Nanobody design against the signal recognition particle 9 kDa protein

The target is the signal recognition particle 9 kDa protein from Aphidinae: MYLKTWKEFETASYNLLLKDPTRVRCTMKYCHSESTVQLKVTDDISCLQFKTSDIQNVKKIEVFYATIMKQITSNEL

The starting nanobody, numbered sequentially rather than by an antibody scheme: QVQLQESGGGLVQAGGSLRLSCVASGRISSDRSAVWFRQAPGKERKFVAAIRRSRTIYAESVKGRFTISRDNAKNTVHLQMNSLKPEDTAVYYCHSVDDDPSDNYWGKGTQVTVSS

Folding the sequences together gives this model.
Amino acid sequence: MYLKTWKEFETASYNLLLKDPTRVRCTMKYCHSESTVQLKVTDDISCLQFKTSDIQNVKKIEVFYATIMKQITSNEL
Amino acid sequence: QVQLQESGGGLVQAGGSLRLSCVASGRISSDRSAVWFRQAPGKERKFVAAIRRSRTIYAESVKGRFTISRDNAKNTVHLQMNSLKPEDTAVYYCHSVDDDPSDNYWGKGTQVTVSS
């Protein structure tokens, strides 16, 4: 399911993580030819996707990705 | 229809503490996620912390300093903010979401100002 806004995608993604972080995967793809970034967050039941060509979104996407990947891969020390 | 009301903001010196509260005006299931965001002047809203039941997620910039908690009996979510820095100055917004991304609620915000 593609979400129309970053806030909807971000909050839906955190909701999936909070339900069961051990089932969540996140991928980020950059298509250079289209100058677009695509994010996917899934727990194999729900699939959340966000796509943007707006360069102003890139930095917040990087911060989000780092946060999510820490939760997915982290042994919280 | 549920409305969220934030409180507990104010002016505080660097190194100080504040405790924010977010009260829901209607019945909210404990299975919903509660999220704190903040927005500095001229910036977009940024994630701070989220909670659902016993699990929490923190933005790296606040981890170890901020604690999110929920009091289900009072329909209230808290954000305890310690070791505050001028960079924490923002309007703080409370947000509630469930498995339907379109079924979400936002508060009106509370101002936090941290002076050096």

Every structure and binding outcome here is a computed prediction, with nothing measured.

1. The first variant changes the binder's serine 33 to glycine, isoleucine 57 to proline, aspartate 103 to glutamate and asparagine 104 to phenylalanine. It greatly underperforms the starting design in silico. Ser33 had hydrogen-bonded to target Asn15, and Ile57 had rested against target Leu17, Leu18 and Gln71. Losing those side chains may be why no reliable complex emerges.

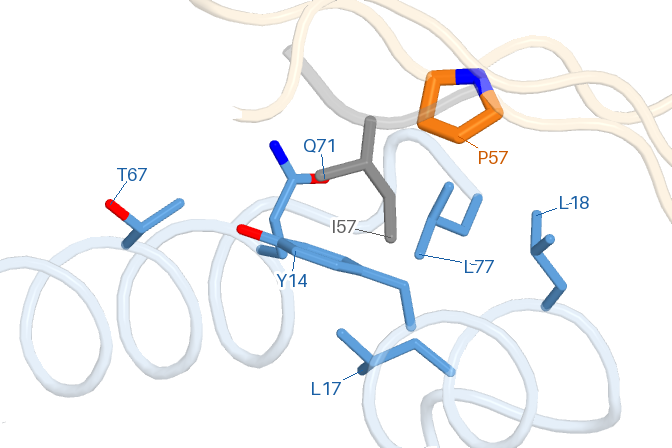
Isoleucine 57 to proline, with the old side chain gray, the new one orange, and target residues including Leu17, Leu18 and Gln71 blue. Each close-up shows one of several predicted models, with close polar atoms joined by dashes; the text goes by what most predictions agree on, which may be fewer bonds.

2. Mutating arginine 52 to asparagine in CDR2 outperforms the start in silico. Arginine lay against target Leu18 and Lys19, whereas asparagine meets only Leu18, plausibly easing repulsion between positive charges. The binder's Val35 and Phe37 also gain contact with target Tyr14. This becomes the working design.

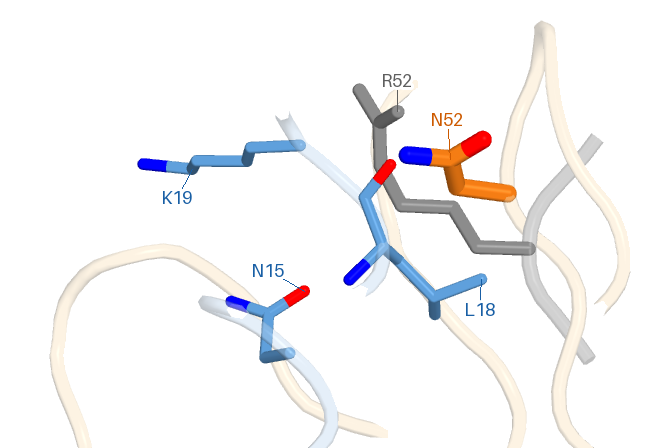
Arginine 52 to asparagine, beside target Asn15, Leu18 and Lys19.

3. Next come serine 33 to glycine, asparagine 52 to aspartate, arginine 55 to methionine and aspartate 98 to glutamate. The variant heavily underperforms the working design in silico and cannot be placed with confidence. Methionine cannot reproduce Arg55's hydrogen bonds to the backbone of target Leu18 and Lys19, one possible cause among several.

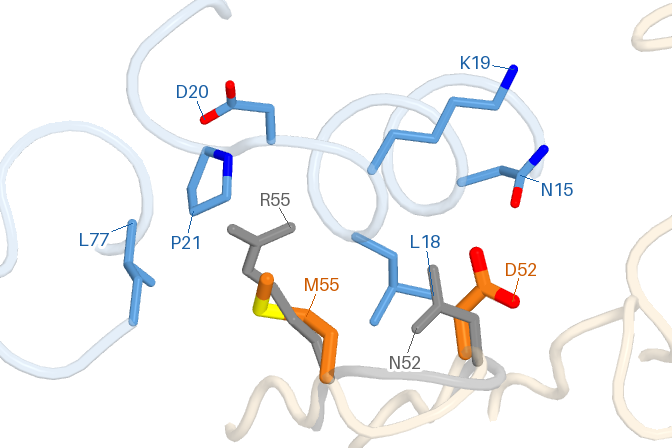
Arginine 55 to methionine and asparagine 52 to aspartate, overlaid on the earlier pose near target Leu18, Lys19 and Pro21.

4. Changing valine 97 to tyrosine in CDR3 underperforms by a wide margin in silico. The ring keeps contact with target Asn15 but trades Thr11 for Ala12. Contacts with target Lys7, Tyr14 and Val63 drop away elsewhere, suggesting that this design accommodates the bulk poorly.

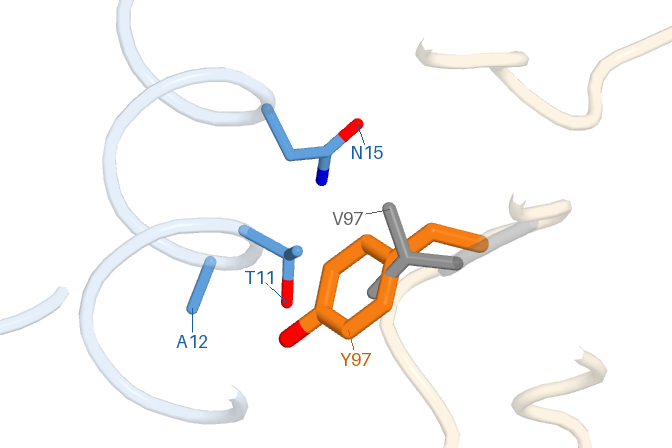
Valine 97 to tyrosine, with target Thr11, Ala12 and Asn15.

5. Pairing serine 33 to alanine with asparagine 52 to arginine underperforms in silico. Alanine lacks the hydroxyl that bonded to target Asn15, arginine returns beside target Lys19, and the binder's Val35 and Phe37 leave target Tyr14. Either mutation could contribute.

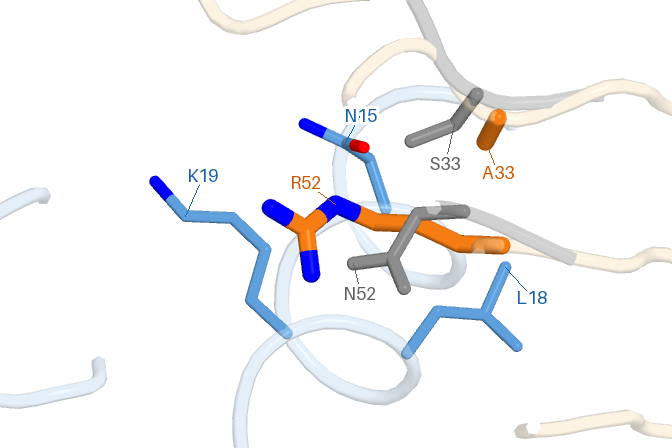
Asparagine 52 to arginine and serine 33 to alanine, near target Asn15, Leu18 and Lys19.

6. With asparagine 52 to arginine and proline 101 to arginine, the binder sharply underperforms in silico. Pro101 in CDR3 had nestled against target Met1, Leu3 and Ala12, and its replacement reaches only Ala12. A long, charged side chain probably suits that nonpolar patch poorly, while Arg52 again meets target Lys19.

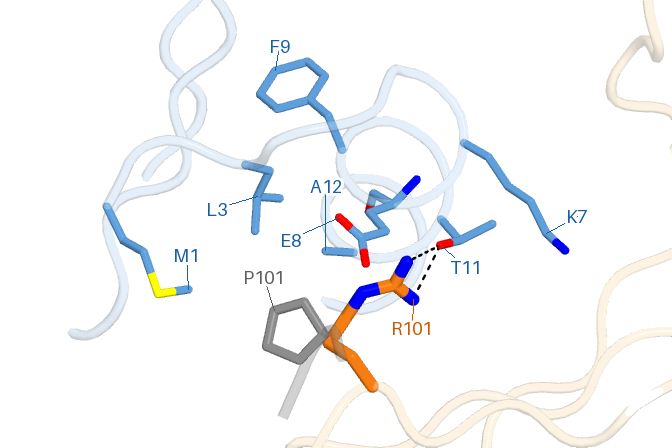
Proline 101 to arginine, near target Met1, Leu3 and Ala12.

7. This variant combines asparagine 52 to arginine, isoleucine 57 to asparagine, valine 97 to tyrosine and aspartate 99 to phenylalanine. In silico it underperforms severely, with no dependable binding geometry. It removes Asp99's salt bridge to target Lys19 and makes position 57 polar, but the individual effects cannot be separated.

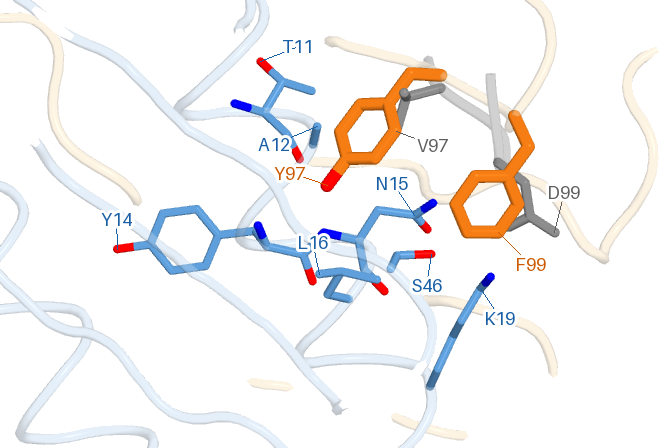
Valine 97 to tyrosine and aspartate 99 to phenylalanine, overlaid on the earlier pose near target Asn15 and Lys19.

8. On its own, isoleucine 57 to aspartate greatly underperforms in silico, yielding no convincing complex. This CDR2 position had covered target Leu17 and Leu18. Burying a carboxylate against two leucines would cost it its water without supplying a partner, a likely explanation.

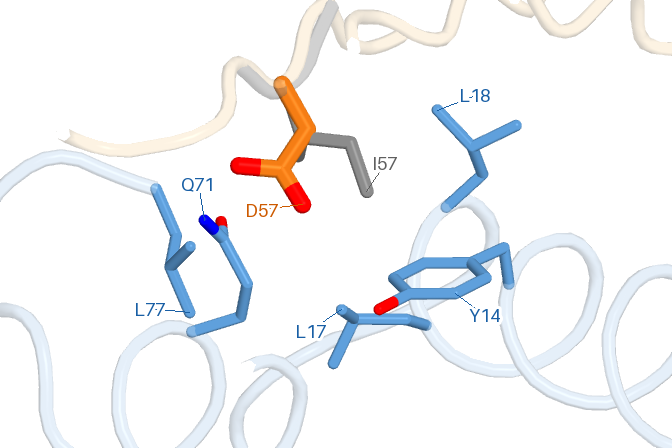
Isoleucine 57 to aspartate, overlaid on the earlier pose beside target Leu17 and Leu18.

9. Switching tyrosine 58 to valine performs about level with the working design in silico and is not kept. Both residues hydrogen-bond to target Gln71 through their backbone, so the side chain appears to matter little.

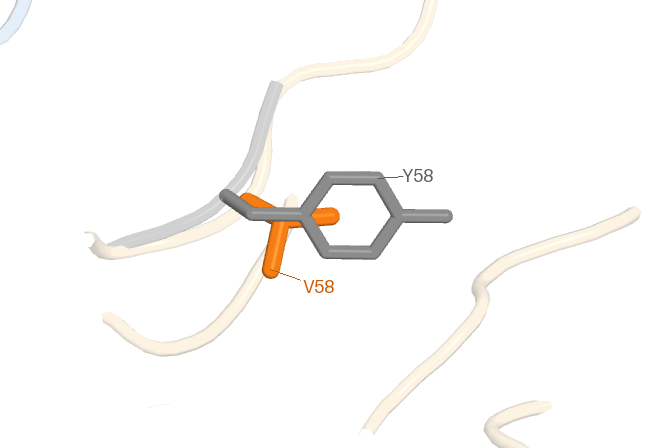
Tyrosine 58 to valine, with no target residue close enough to draw.

10. Two CDR2 mutations, alanine 50 to glutamine and alanine 59 to aspartate, together underperform heavily in silico. Ala50 had sat against target Leu18, and Ala59 had grazed target Gln71. Larger polar groups may not fit there, though the modelled complex is too uncertain to tell.

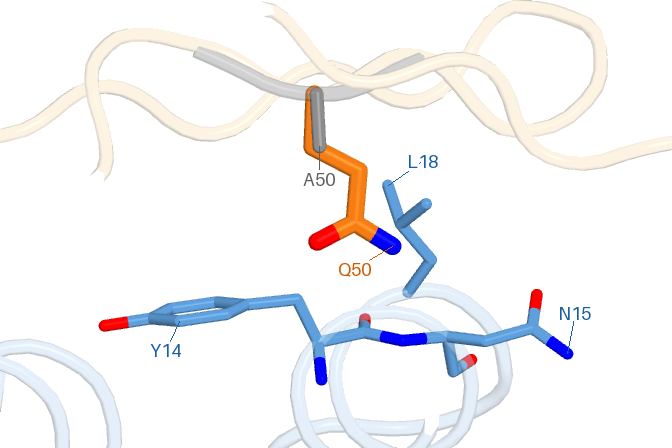
Alanine 50 to glutamine, overlaid on the earlier pose near target Tyr14, Asn15 and Leu18.

11. Trimming isoleucine 51 to valine roughly matches the working design in silico. Either residue only brushes target Leu18, consistent with a minor role at the interface. Isoleucine stays.

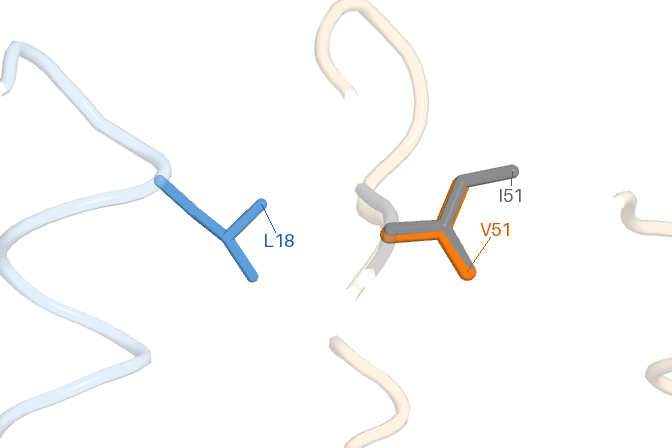
Isoleucine 51 to valine, beside target Leu18.

12. The combination of isoleucine 57 to leucine and histidine 95 to aspartate outperforms in silico. Leu57 preserves the hydrophobic contact with target Leu17 and Leu18. Asp95 in CDR3 keeps the hydrogen bond to target Thr11 and gives up histidine's packing against target Lys7. A negative charge near that lysine may help, but neither mutation is tested alone. Both join the working design.

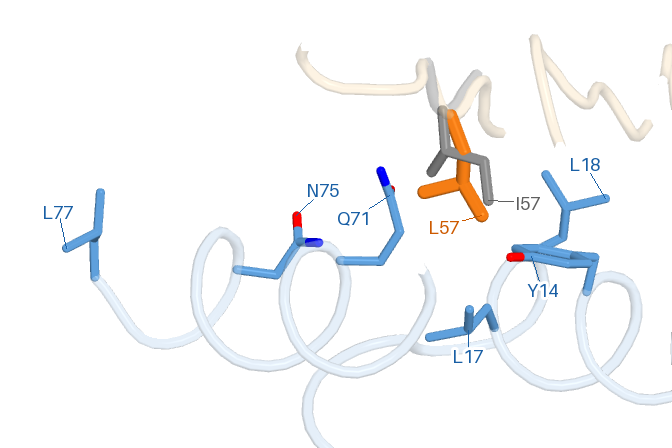
Isoleucine 57 to leucine, near target Tyr14, Leu17, Leu18 and Gln71.

13. Taking asparagine 52 to leucine underperforms drastically in silico, leaving the binder's placement unresolved. Asn52 had touched target Leu18, but a hydrophobic neighbor need not call for a hydrophobic partner. With target Asn15 and Lys19 nearby, a compact polar group seems better suited.

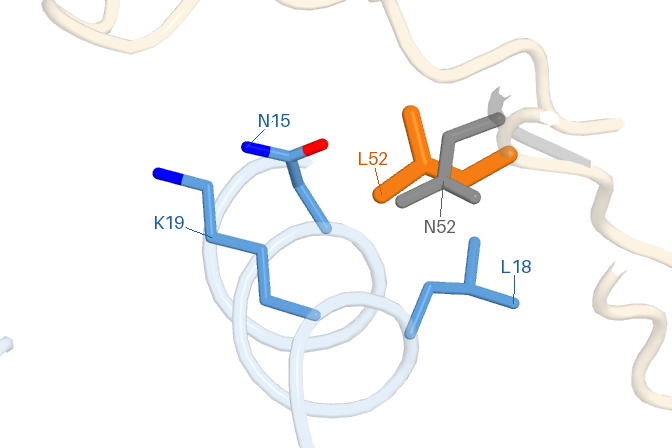
Asparagine 52 to leucine, with target Asn15, Leu18 and Lys19.

14. A variant carrying leucine 57 to tyrosine and tyrosine 58 to phenylalanine strongly underperforms in silico. Tyr57 retains both target leucines, adds target Pro21 and Gln71, and hydrogen-bonds to target Asn75. Position 58, however, loses its backbone bond to Gln71. The larger ring at 57 may displace the loop, though the contacts do not clearly explain so large a drop.

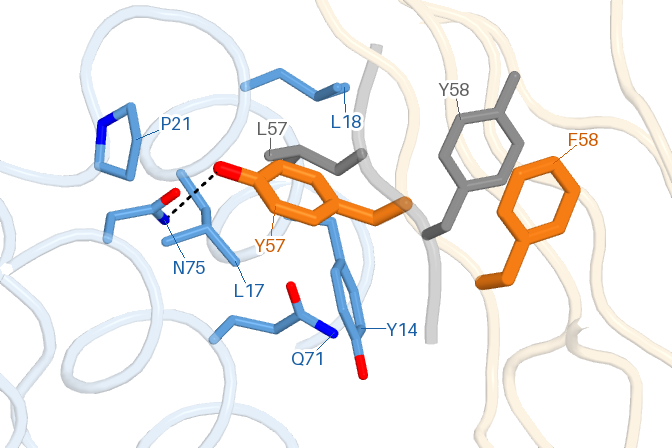
Leucine 57 to tyrosine and tyrosine 58 to phenylalanine, near target Leu17, Leu18, Gln71 and Asn75.

15. Here the mutations are isoleucine 51 to valine, asparagine 52 to phenylalanine, arginine 55 to histidine and aspartate 95 to glutamate. They underperform by a large margin in silico, and no trustworthy arrangement results. Valine 51 was tolerated earlier, so suspicion falls on a hydrophobic residue at 52 or on disturbed hydrogen bonds from positions 55 and 95.

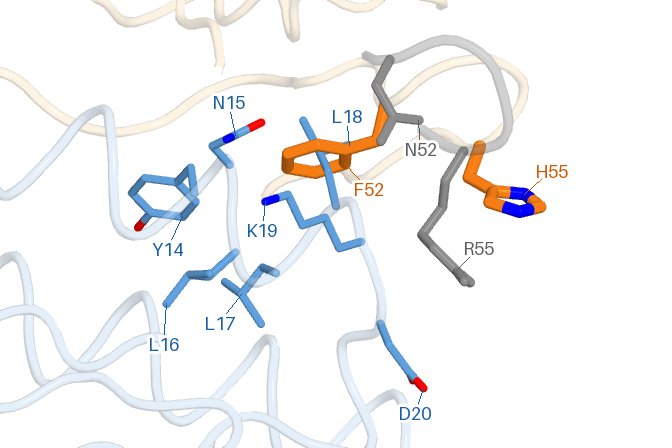
Arginine 55 to histidine and asparagine 52 to phenylalanine, overlaid on the earlier pose near target Leu18 and Lys19.

16. In CDR1, valine 35 to aspartate greatly underperforms in silico. Valine had leaned on target Tyr14, while aspartate merely skims target Thr11, and the binder's Asp95 loses its hydrogen bond to that threonine. The aromatic ring probably favors a nonpolar neighbor.

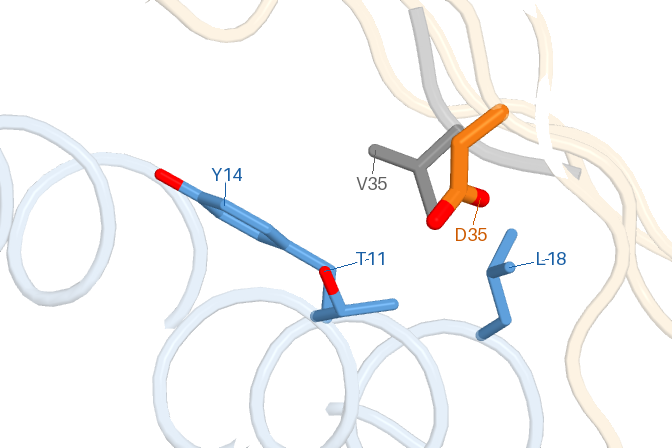
Valine 35 to aspartate, with target Thr11, Tyr14 and Leu18.

17. This variant brings together tyrosine 58 to phenylalanine, valine 97 to tyrosine, aspartate 100 to glutamate and aspartate 103 to serine. It outperforms in silico, and all four enter the working design. Tyr97 extends from target Asn15 to Glu8 and Ala12, and Ser103 gains a backbone hydrogen bond to target Lys7. Phe58 keeps its backbone bond to target Gln71, while Glu100 makes no lasting contact. Tyrosine 97 alone did poorly in variant 4, so its effect seems to depend on the surrounding sequence, and no single mutation can take the credit.

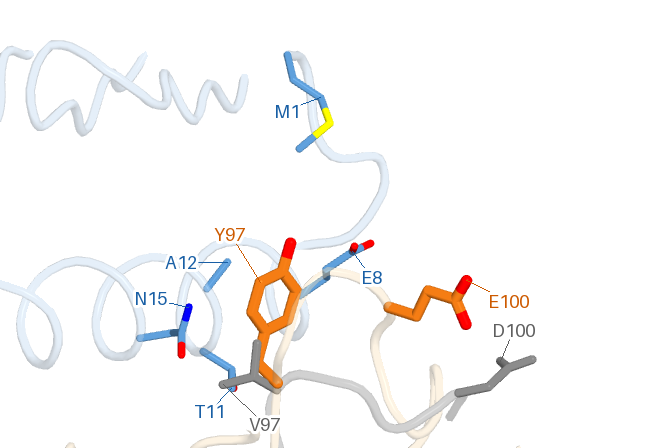
Valine 97 to tyrosine and aspartate 100 to glutamate, near target Glu8, Ala12 and Asn15.

18. Changing asparagine 52 to lysine, aspartate 95 to histidine, serine 96 to aspartate and asparagine 104 to threonine underperforms severely in silico. Lys52 hydrogen-bonds to target Asn15 but puts positive charge beside target Lys19, and His95 forfeits the salt bridge that Asp95 now makes with target Lys7. The binder shifts, pulling its Val35 and Phe37 off target Tyr14. Poorer charge matching may be responsible.

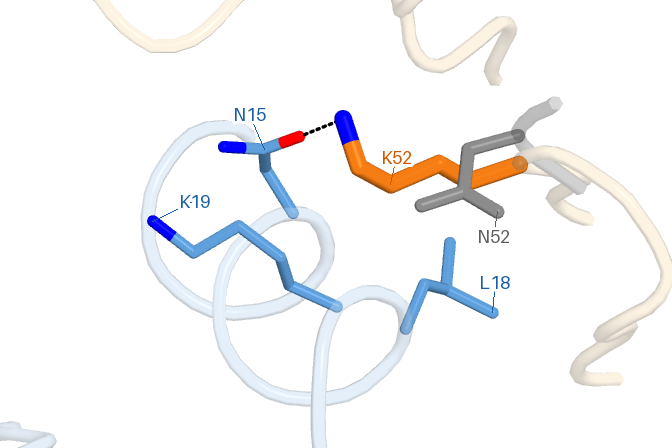
Asparagine 52 to lysine, beside target Asn15, Leu18 and Lys19.

The best design overall is variant 17, which far outperforms the start in silico and has a confidently predicted interface: QVQLQESGGGLVQAGGSLRLSCVASGRISSDRSAVWFRQAPGKERKFVAAINRSRTLFAESVKGRFTISRDNAKNTVHLQMNSLKPEDTAVYYCDSYDDEPSSNYWGKGTQVTVSS

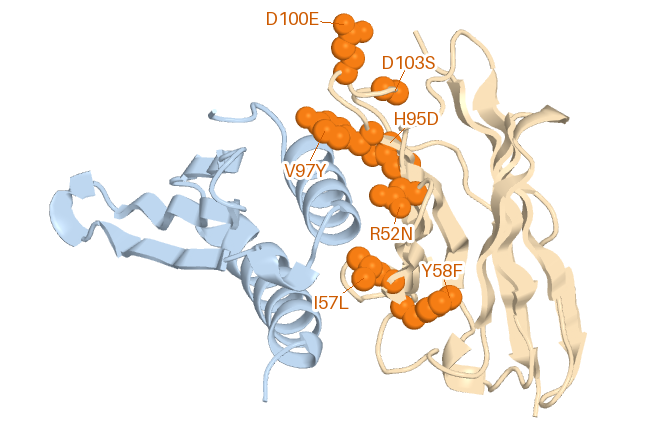
The final complex, with the target pale blue, the binder pale orange and side chains that differ from the start as orange spheres.

The predictions favor a binder that covers the target's helical Tyr14, Leu17 and Leu18 with nonpolar side chains. The binder's Val35, Phe37 and Phe47 meet the tyrosine, while a small Ala50 and an aliphatic residue at 57 meet the leucine patch. At position 52, compact, neutral asparagine fares best among the residues tried.

Around that core, the models favor polar links from binder to target: Ser33 to Asn15, Arg55 to the backbone of Leu18 and Lys19, Asp95 to Lys7 and Thr11, and the backbones of 58 and 103 to Gln71 and Lys7, respectively. Tyrosine fits at 97 in the final sequence, but is not a dependable mutation by itself.

The predictions argue against aspartate at binder positions 35 and 57, and against leucine or positive charge at 52. More tentatively, since these mutations came with others, they discourage an aromatic ring at 57 and replacing Ser33, Ala50, Arg55 or Pro101.